Notes on a two-helix minibinder against a DUF385 domain-containing protein

Target, a DUF385 domain-containing protein from Nocardia stercoris: MRIQRAANWVVTRLLRSPLAGGPGRSLILLHVVGRKSGKKYDVPVAYVRDGDELVIGSPFGWMRNLRTGEPLAVHYLGRPHTADVVVHTAADAVAADYTVICRGNKQFASFNNIRLDATGNPDTGDLRAAWELGARSARLRIR
Starting minibinder, 63 residues: MTIEEQLDAIDAIIAPILKEILRLLKIRAELGRPDKEVDDALNKALFKNAFQNQKFNDVASKQ

Folding the sequences together gives this model.
């Protein structure tokens, strides 16, 4: 899959560069270390700011490598940082975080099959379904 | 030549083209010519690719 690897390489190089603030402005690059394998992964994720925190969410298994209280290396707006992480797995906490993300990013809602009402609020049934399919969320504080 | 071999050969040509496009975009940005329409189109494509990247990493990170 050379095209997918090349596309992934391009995205990660963009997010490590000044271009991150323009075309990459809604994405943060996480430098995740696999807990079992020790392998390093560059994972681009959408985020929404909520005060001093960046809110992220994903239904995919790489989220299991994030743990509350374990610092995470990131590239945020093209620059390297360390982030303090709080992970949420409980249904109500994940729904609250996903509501923030869906209000701030309609593409995120669409790709996660979460309908929005006329005021931009996510459907509570769709939030519950996403959680049942494995959705987790996290809040990042950039140091 | 198999179909898989033909696809690999095409991918080998496309990969360096994608990298050159990124290099030229960085130079263009450094010269102070950001273009909102280009930036918005790239943002949409990058978001779609980020979702696909997470799915790709999910396969790799299950162990």
């Amino acid at each position: 899959m050379r095209i997918q690897r090349a596309a992934n390489w391009v995205v990660t190089r963009l997010l490590r560069s000044p271009l991150a603030g323009g075309p990459g402005r809604s994405l943060i690059l996480l430098h995740v270390v696999g807990r079992k394998s020790g392998k390093k992964y560059d994972v681009p994720v959408a985020y929404v700011r909520d005060g001093d925190e960046l809110v992220i969410g994903s239904p995919f298994g790489w989220m299991r490598n994030l743990r509350t209280g374990e610092p995470l290396a990131v590239h945020y707006l093209g620059r390297p940082h360390t982030a303090d992480v709080v992970v949420h797995t409980a249904a109500d906490a994940v729904a609250a975080d996903y509501t923030v993300i869906c209000r701030g990013n309609k593409q995120f809602a669409s790709f996660n099959n979460i309908r929005l009402d006329a005021t931009g609020n996510p459907d509570t049934g769709d939030l519950r379904a996403a959680w049942e399919l494995g959705a987790r969320s996290a809040r990042l504080r950039i140091r | 030549m198999t179909i898989e071999e033909q696809l690999d050969a095409i991918d080998a040509i496309i990969a360096p083209i994608l990298k050159e496009i990124l290099r030229l975009l960085k130079i263009r940005a450094e010269l102070g010519r950001p273009d909102k329409e280009v930036d918005d189109a790239l943002n949409k494509a990058l978001f779609k690719n980020a979702f696909q990247n997470q799915k790709f990493n999910d396969v790799a990170s299950k162990q």

The site on the target combined helix, strand and loop. Its helical part included Ile3, Gln4, Ala6, Ala7, Val10, Val11, Leu14, Leu19, Trp62, Gln107 and Phe111. The strands added Leu27, Val43, Pro44, Val45, Ala46 and Ser58, and the loops added Arg2, Pro23, Gly24, Arg25, Ser26 and Phe60. Much of this surface was nonpolar, with aromatic patches and two positively charged arginines, Arg2 and Arg25. The binder had two helices, called helix 1 and helix 2 below.

All structures and outcomes here came from a structure prediction model, and none has been tested by experiment. The starting design had no reliably predicted placement on the target, so its contacts could not be described. Each mutant was compared with the running best, which at the outset was the starting design.

The first mutant was Leu22→Arg + Gln54→Asn, with one mutation in each helix. It was a poorer predicted binder than the starting design, which stayed the running best. Neither version was placed reliably, so no contact could be blamed. Arg22 put a positive charge where a nonpolar side chain had been, and Asn54 kept the amide on a shorter side chain. Either change might have hurt, and the pair did not show which.

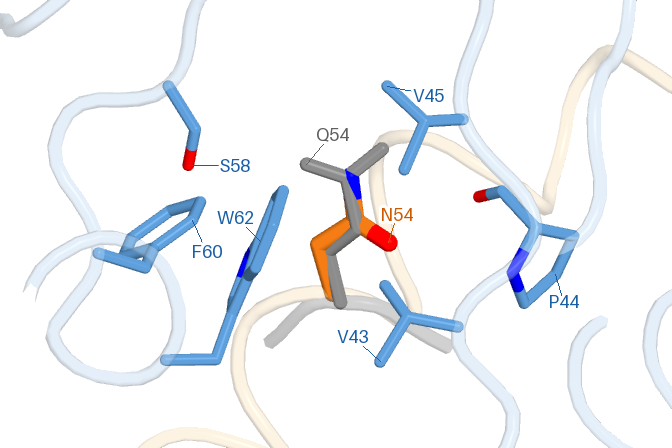
Close-up of Gln54→Asn, with the old side chain in gray, the new one in orange and target residues Val43, Pro44, Val45, Ser58, Phe60 and Trp62 in blue. Dashes in these pictures mark polar contacts in a single prediction; the description keeps to bonds found in a majority of the models.

The next mutant carried Lys44→Thr, in the first half of helix 2. The mutation was predicted to be neutral, and the starting design was kept. Threonine is shorter than lysine and uncharged, so the positive charge at position 44 was probably not contributing much. That was an inference from the outcome alone, because no trustworthy pose existed before or after the change.

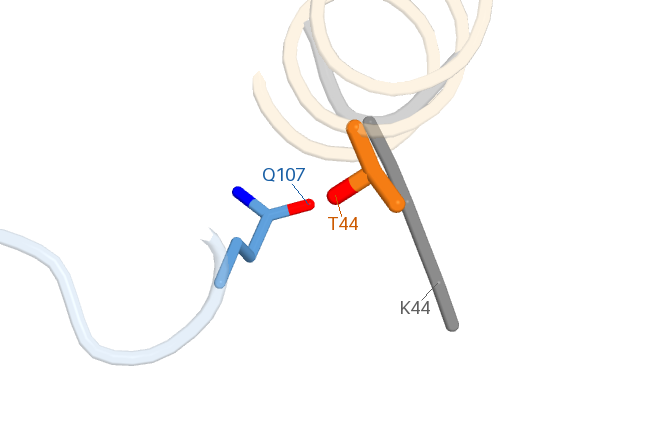
Close-up of Lys44→Thr, shown with target residue Gln107.

Lys44→Gln tested the same position with a longer, polar, uncharged side chain. Predicted binding was unchanged, and the starting design remained the running best. The interface was again unresolved in both versions. Glutamine, like threonine, removed the charge without a predicted penalty, which fitted the idea that Lys44 was not essential.

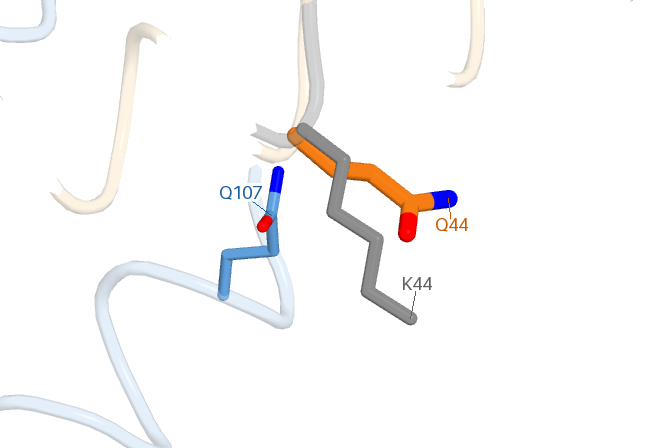
Close-up of Lys44→Gln, shown with target residue Gln107.

Lys26→Asn + Phe56→His changed the later part of helix 1 and the later part of helix 2 together. The model ranked this mutant about level with the starting design, which was not replaced. One mutation removed a positive charge, and the other exchanged a nonpolar aromatic ring for a more polar one. With no dependable pose on either side, the contacts did not explain the result, and two opposing effects could have cancelled.

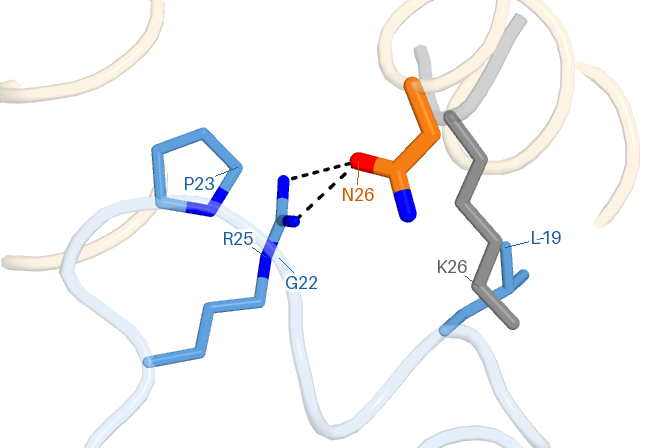
Close-up of Lys26→Asn, with the old binder laid onto the new pose and target residues Leu19, Gly22, Pro23 and Arg25 drawn.

Gln54→Phe replaced a polar amide in helix 2 with a large nonpolar ring. It was predicted to bind worse, so the starting design was carried forward. No contacts could be compared with confidence. A likely reason was the loss of the amide's hydrogen-bonding ability, which a phenylalanine side chain cannot replace.

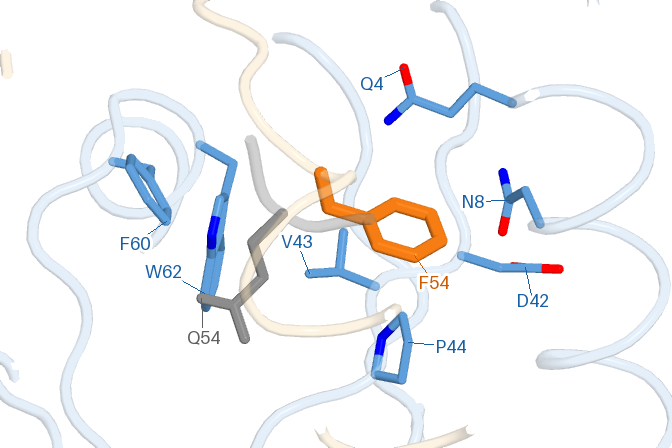
Close-up of Gln54→Phe, shown with target residues Gln4, Asn8, Asp42, Val43, Pro44, Phe60 and Trp62.

Ala50→Met enlarged a small side chain in the middle of helix 2. The predicted effect was negative, and the starting design still stood as the running best. Methionine is nonpolar like alanine but much bulkier, so crowding was a plausible cause. The unresolved placement left that idea unconfirmed.

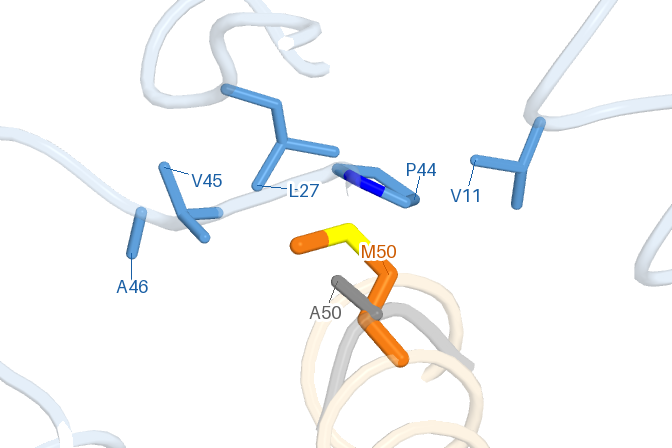
Close-up of Ala50→Met, shown with target residues Val11, Leu27, Pro44, Val45 and Ala46.

Lys44→Ser + Lys48→Glu changed two lysines one turn apart in helix 2. This mutant was predicted to bind better, and it became the running best. It also had a reliably predicted pose. Ser44 hydrogen-bonded to the target's Gln107 through both its backbone and its side chain, while Glu48 lay against Phe111. A small polar residue seemed to suit the neighbourhood of Gln107. Since Thr44 and Gln44 had each been predicted neutral alone, the gain might have needed Glu48 or the combination, and the pair could not settle this.

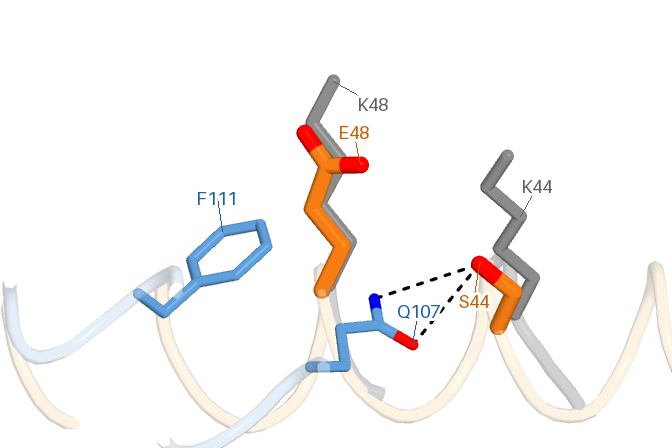
Close-up of Lys44→Ser + Lys48→Glu, shown with target residues Gln107 and Phe111.

Leu18→Phe + Asn43→Leu was then made in that new running best. It was predicted to be strongly deleterious, and the running best was unchanged. Before the change, Leu18 in helix 1 rested against Ala6. Asn43 in helix 2 sat against Pro23 and Arg25, and its side chain hydrogen-bonded to Ser26 and to the backbone of Pro23. Afterwards the pose was no longer reliable. Leucine cannot make the side-chain hydrogen bonds that Asn43 made, which probably mattered, but the larger ring at position 18 could have contributed too.

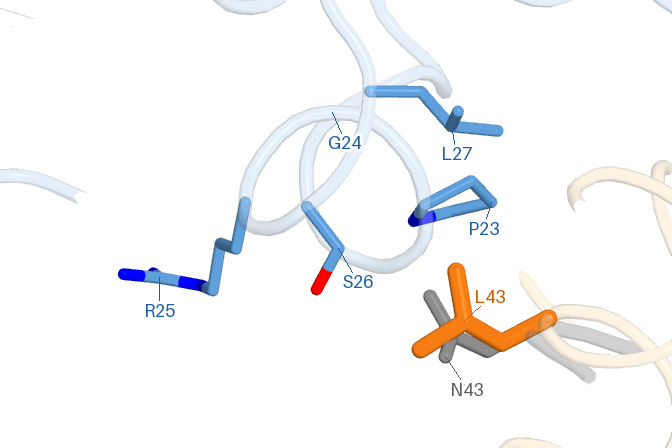
Close-up of Asn43→Leu, shown with target residues Pro23, Gly24, Arg25, Ser26 and Leu27.

Gln54→Val + Lys55→Val placed two nonpolar residues side by side near the end of helix 2. Predicted binding was greatly reduced, and the mutant was set aside. In the running best, Gln54 touched Val43, Phe60 and Trp62, and its side chain hydrogen-bonded to Ser58, Trp62 and the backbone of Pro44. Lys55 lay along Phe60. The mutant lost its dependable placement. Valine has no side-chain group for hydrogen bonding, so the loss of Gln54's polar contacts was a likely factor, though the share due to Lys55 was unknown.

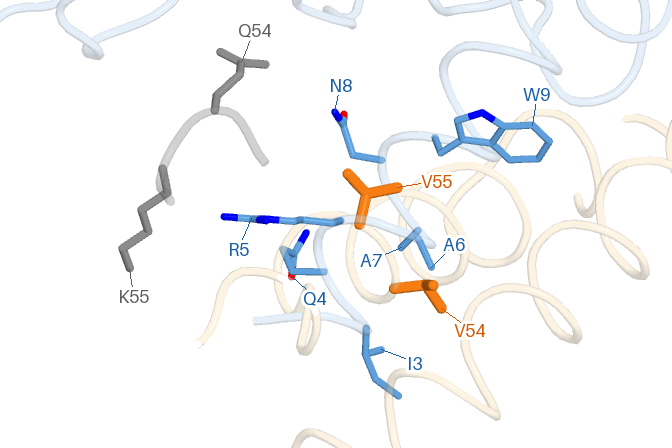
Close-up of Gln54→Val + Lys55→Val, with the mutant laid onto the earlier design's pose and target residues Ile3, Gln4, Arg5, Ala6, Ala7, Asn8 and Trp9 drawn.

Ala15→Leu + Lys26→Met altered two positions in helix 1. The mutant was a poorer predicted binder, and the running best did not change. Ala15 had made only slight contact with Ala6, while Lys26 had rested on Leu19. Neither contact could be traced in the mutant, whose placement was uncertain. The added bulk of Leu15 may have crowded the helix, but the two mutations were not separated.

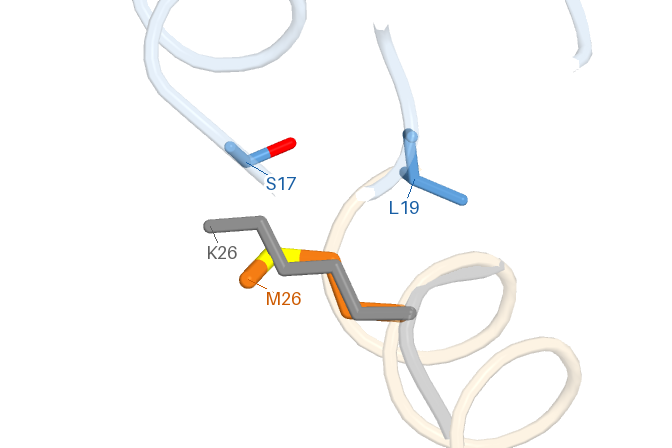
Close-up of Lys26→Met, shown with target residues Ser17 and Leu19.

Phe47→Ile exchanged an aromatic side chain in helix 2 for a smaller aliphatic one. It was predicted to be beneficial, and the mutant became the running best. Phe47 had touched Ala46, Gln107, Phe108 and Phe111, whereas Ile47 touched Ser26 and Gln107. Nearby, Leu46 gained contact with Leu27 while Ala50 lost its own contact there. The new residue had fewer neighbours, so contact number did not explain the gain. A less bulky nonpolar side chain may simply have fitted better.

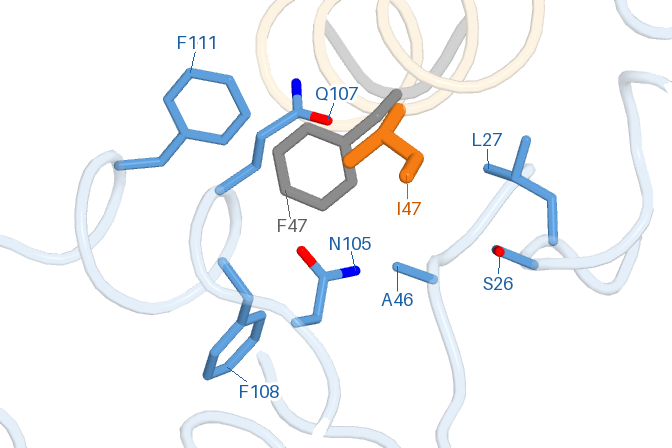
Close-up of Phe47→Ile, shown with target residues Ser26, Leu27, Ala46, Asn105, Gln107, Phe108 and Phe111.

Asn43→Glu + Phe51→Trp changed two contact positions in helix 2. Predicted binding was about the same, and the running best was kept. Glu43 still met Pro23 and Arg25 and still hydrogen-bonded to Ser26. It gained a salt bridge with Arg25 but lost the hydrogen bond to the backbone of Pro23. Phe51 had lain against Phe60 and Phe111, and Trp51 also reached Pro59, Phe108 and Asn112. The exchange of polar contacts at position 43 may have roughly balanced out, while the wider aromatic contact at 51 brought no clear predicted advantage.

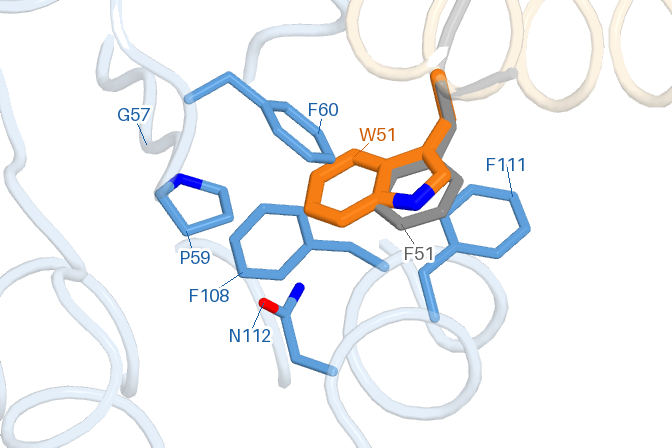
Close-up of Phe51→Trp, shown with target residues Gly57, Pro59, Phe60, Phe108, Phe111 and Asn112.

Asp58→Glu lengthened an acidic side chain near the end of helix 2. Predicted binding was much improved, and this mutant became the running best. The local contacts were the same before and after: packing against Phe60 and a side-chain hydrogen bond to the backbone of Gly61. The differences lay in helix 1, where Leu7 gained contact with Arg2, and Asp11 gained a salt bridge with Arg2 and a hydrogen bond to the backbone of Gln4. Contacts of Lys19 with Trp9, and of Leu22 with Arg13 and Leu14, were lost. The longer side chain may have favoured a slightly different seating of the binder, but its own contacts did not explain so large an effect.

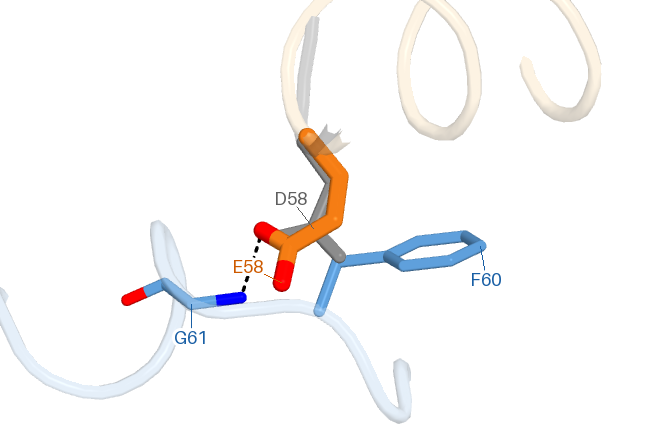
Close-up of Asp58→Glu, shown with target residues Phe60 and Gly61.

Gln54→Glu kept nearly the same side-chain size but replaced a neutral amide with a negative charge. The predicted effect was strongly negative, and the running best stayed in place. Glu54 kept its hydrogen bonds to Ser58 and Trp62 and its packing on Phe60 and Trp62. It lost contact with Val43 and the hydrogen bond to the backbone of Pro44. Elsewhere, Leu18 no longer touched Val10, and Glu48 no longer touched Phe111. The neutral amide appeared to suit this polar and aromatic pocket better than a charge did.

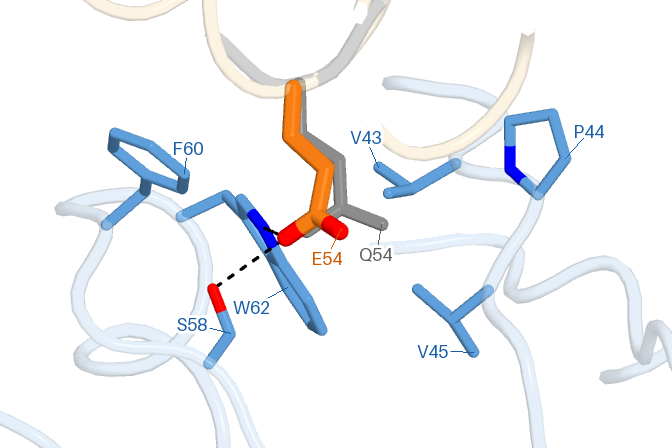
Close-up of Gln54→Glu, shown with target residues Val43, Pro44, Val45, Ser58, Phe60 and Trp62.

Phe51→Leu replaced the aromatic ring at position 51 with a smaller aliphatic side chain. This was predicted to be neutral, so the running best was retained. Phe51 had met Phe60 and Phe111, and Leu51 met Phe108 and Phe111 instead. Glu48 gained a hydrogen bond to Gln107 but lost its contact with Phe111, which Lys55 now touched. A nonpolar side chain seemed sufficient here, with no clear need for an aromatic one.

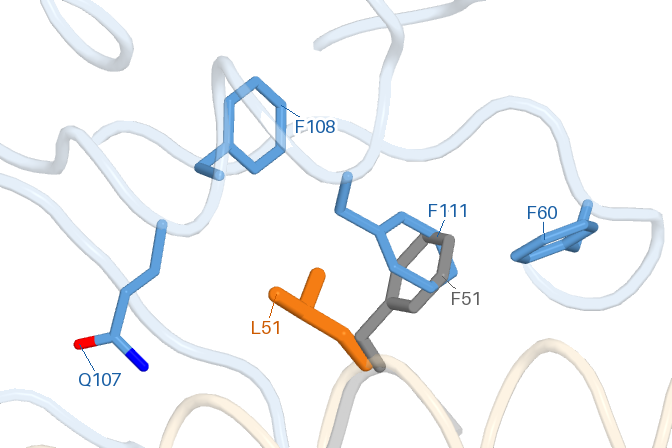
Close-up of Phe51→Leu, shown with target residues Phe60, Gln107, Phe108 and Phe111.

Leu46→Ala cut back a nonpolar side chain in helix 2. It was predicted to bind far worse and was not carried forward. Leu46 had packed against Val11, Leu14, Pro23 and Leu27. Ala46 made only faint contact with Val11, Pro23 and Leu27, and none with Leu14. The whole pose moved, and helix 1 lost the contacts of Leu7 and Asp11 with Arg2 and that of Asp11 with Gln4. Alanine was probably too small to fill this nonpolar pocket.

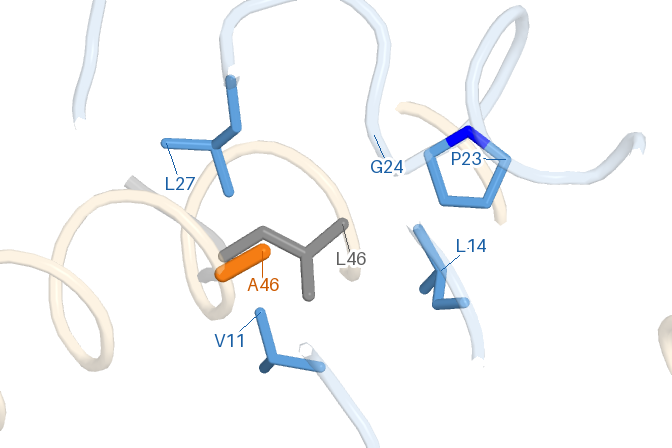
Close-up of Leu46→Ala, shown with target residues Val11, Leu14, Pro23, Gly24 and Leu27.

The overall best was therefore the Asp58→Glu mutant, which carried Lys44→Ser, Phe47→Ile, Lys48→Glu and Asp58→Glu relative to the start. It was predicted to bind far better than the starting design, with a confidently predicted interface.

Overall best design: MTIEEQLDAIDAIIAPILKEILRLLKIRAELGRPDKEVDDALNSALIENAFQNQKFNEVASKQ

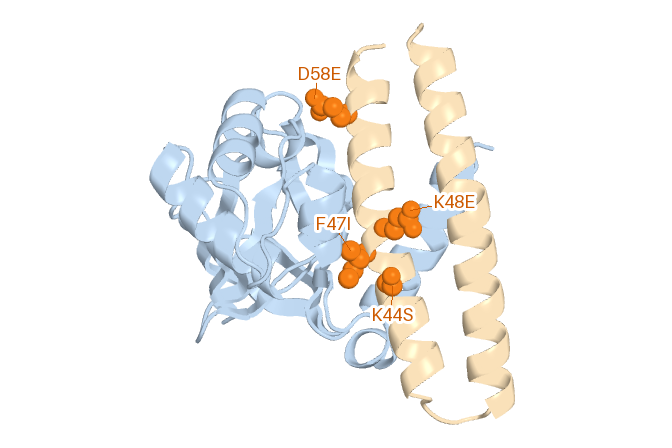
The whole final complex, with the target in pale blue, the binder in pale orange and the side chains that differ from the start shown as orange spheres.

For this target, the predictions favored a binder whose helix 2 carries most of the interface. Position 46 wants a leucine-sized nonpolar side chain among Val11, Leu14, Pro23 and Leu27; alanine was predicted to be far too little. Position 47 favored isoleucine over phenylalanine. Position 51 tolerated leucine, and also tryptophan when paired with Asn43→Glu, so a sizeable nonpolar residue appears to be enough there.

Position 54 was the most consistent. Glutamine, set among Val43, Pro44, Ser58, Phe60 and Trp62, was favored over every replacement tried. Phenylalanine and glutamate did worse alone, while asparagine and valine did worse alongside other mutations. Position 43 wants a polar side chain near Pro23, Arg25 and Ser26. Asparagine served well and glutamate was tolerated in a pair, while leucine appeared only in a pair that fared badly. Position 58 favored glutamate over aspartate, beside Phe60 and Gly61. Position 50 is best kept small, since methionine was predicted to be worse.

At positions 44 and 48, serine and glutamate together were favored over two lysines, though their separate shares are unknown. In helix 1, the final model placed Glu4, Asp8 and Asp11 in salt bridges with Arg2, and set Leu18 and Leu22 against the target's nonpolar helix. Acidic residues near Arg2 and leucines facing Ala6 and Val10 are therefore reasonable choices, but no mutation tested them individually. The main things to avoid are a charged or purely nonpolar residue at 54, a shortened side chain at 46 and added bulk at 50.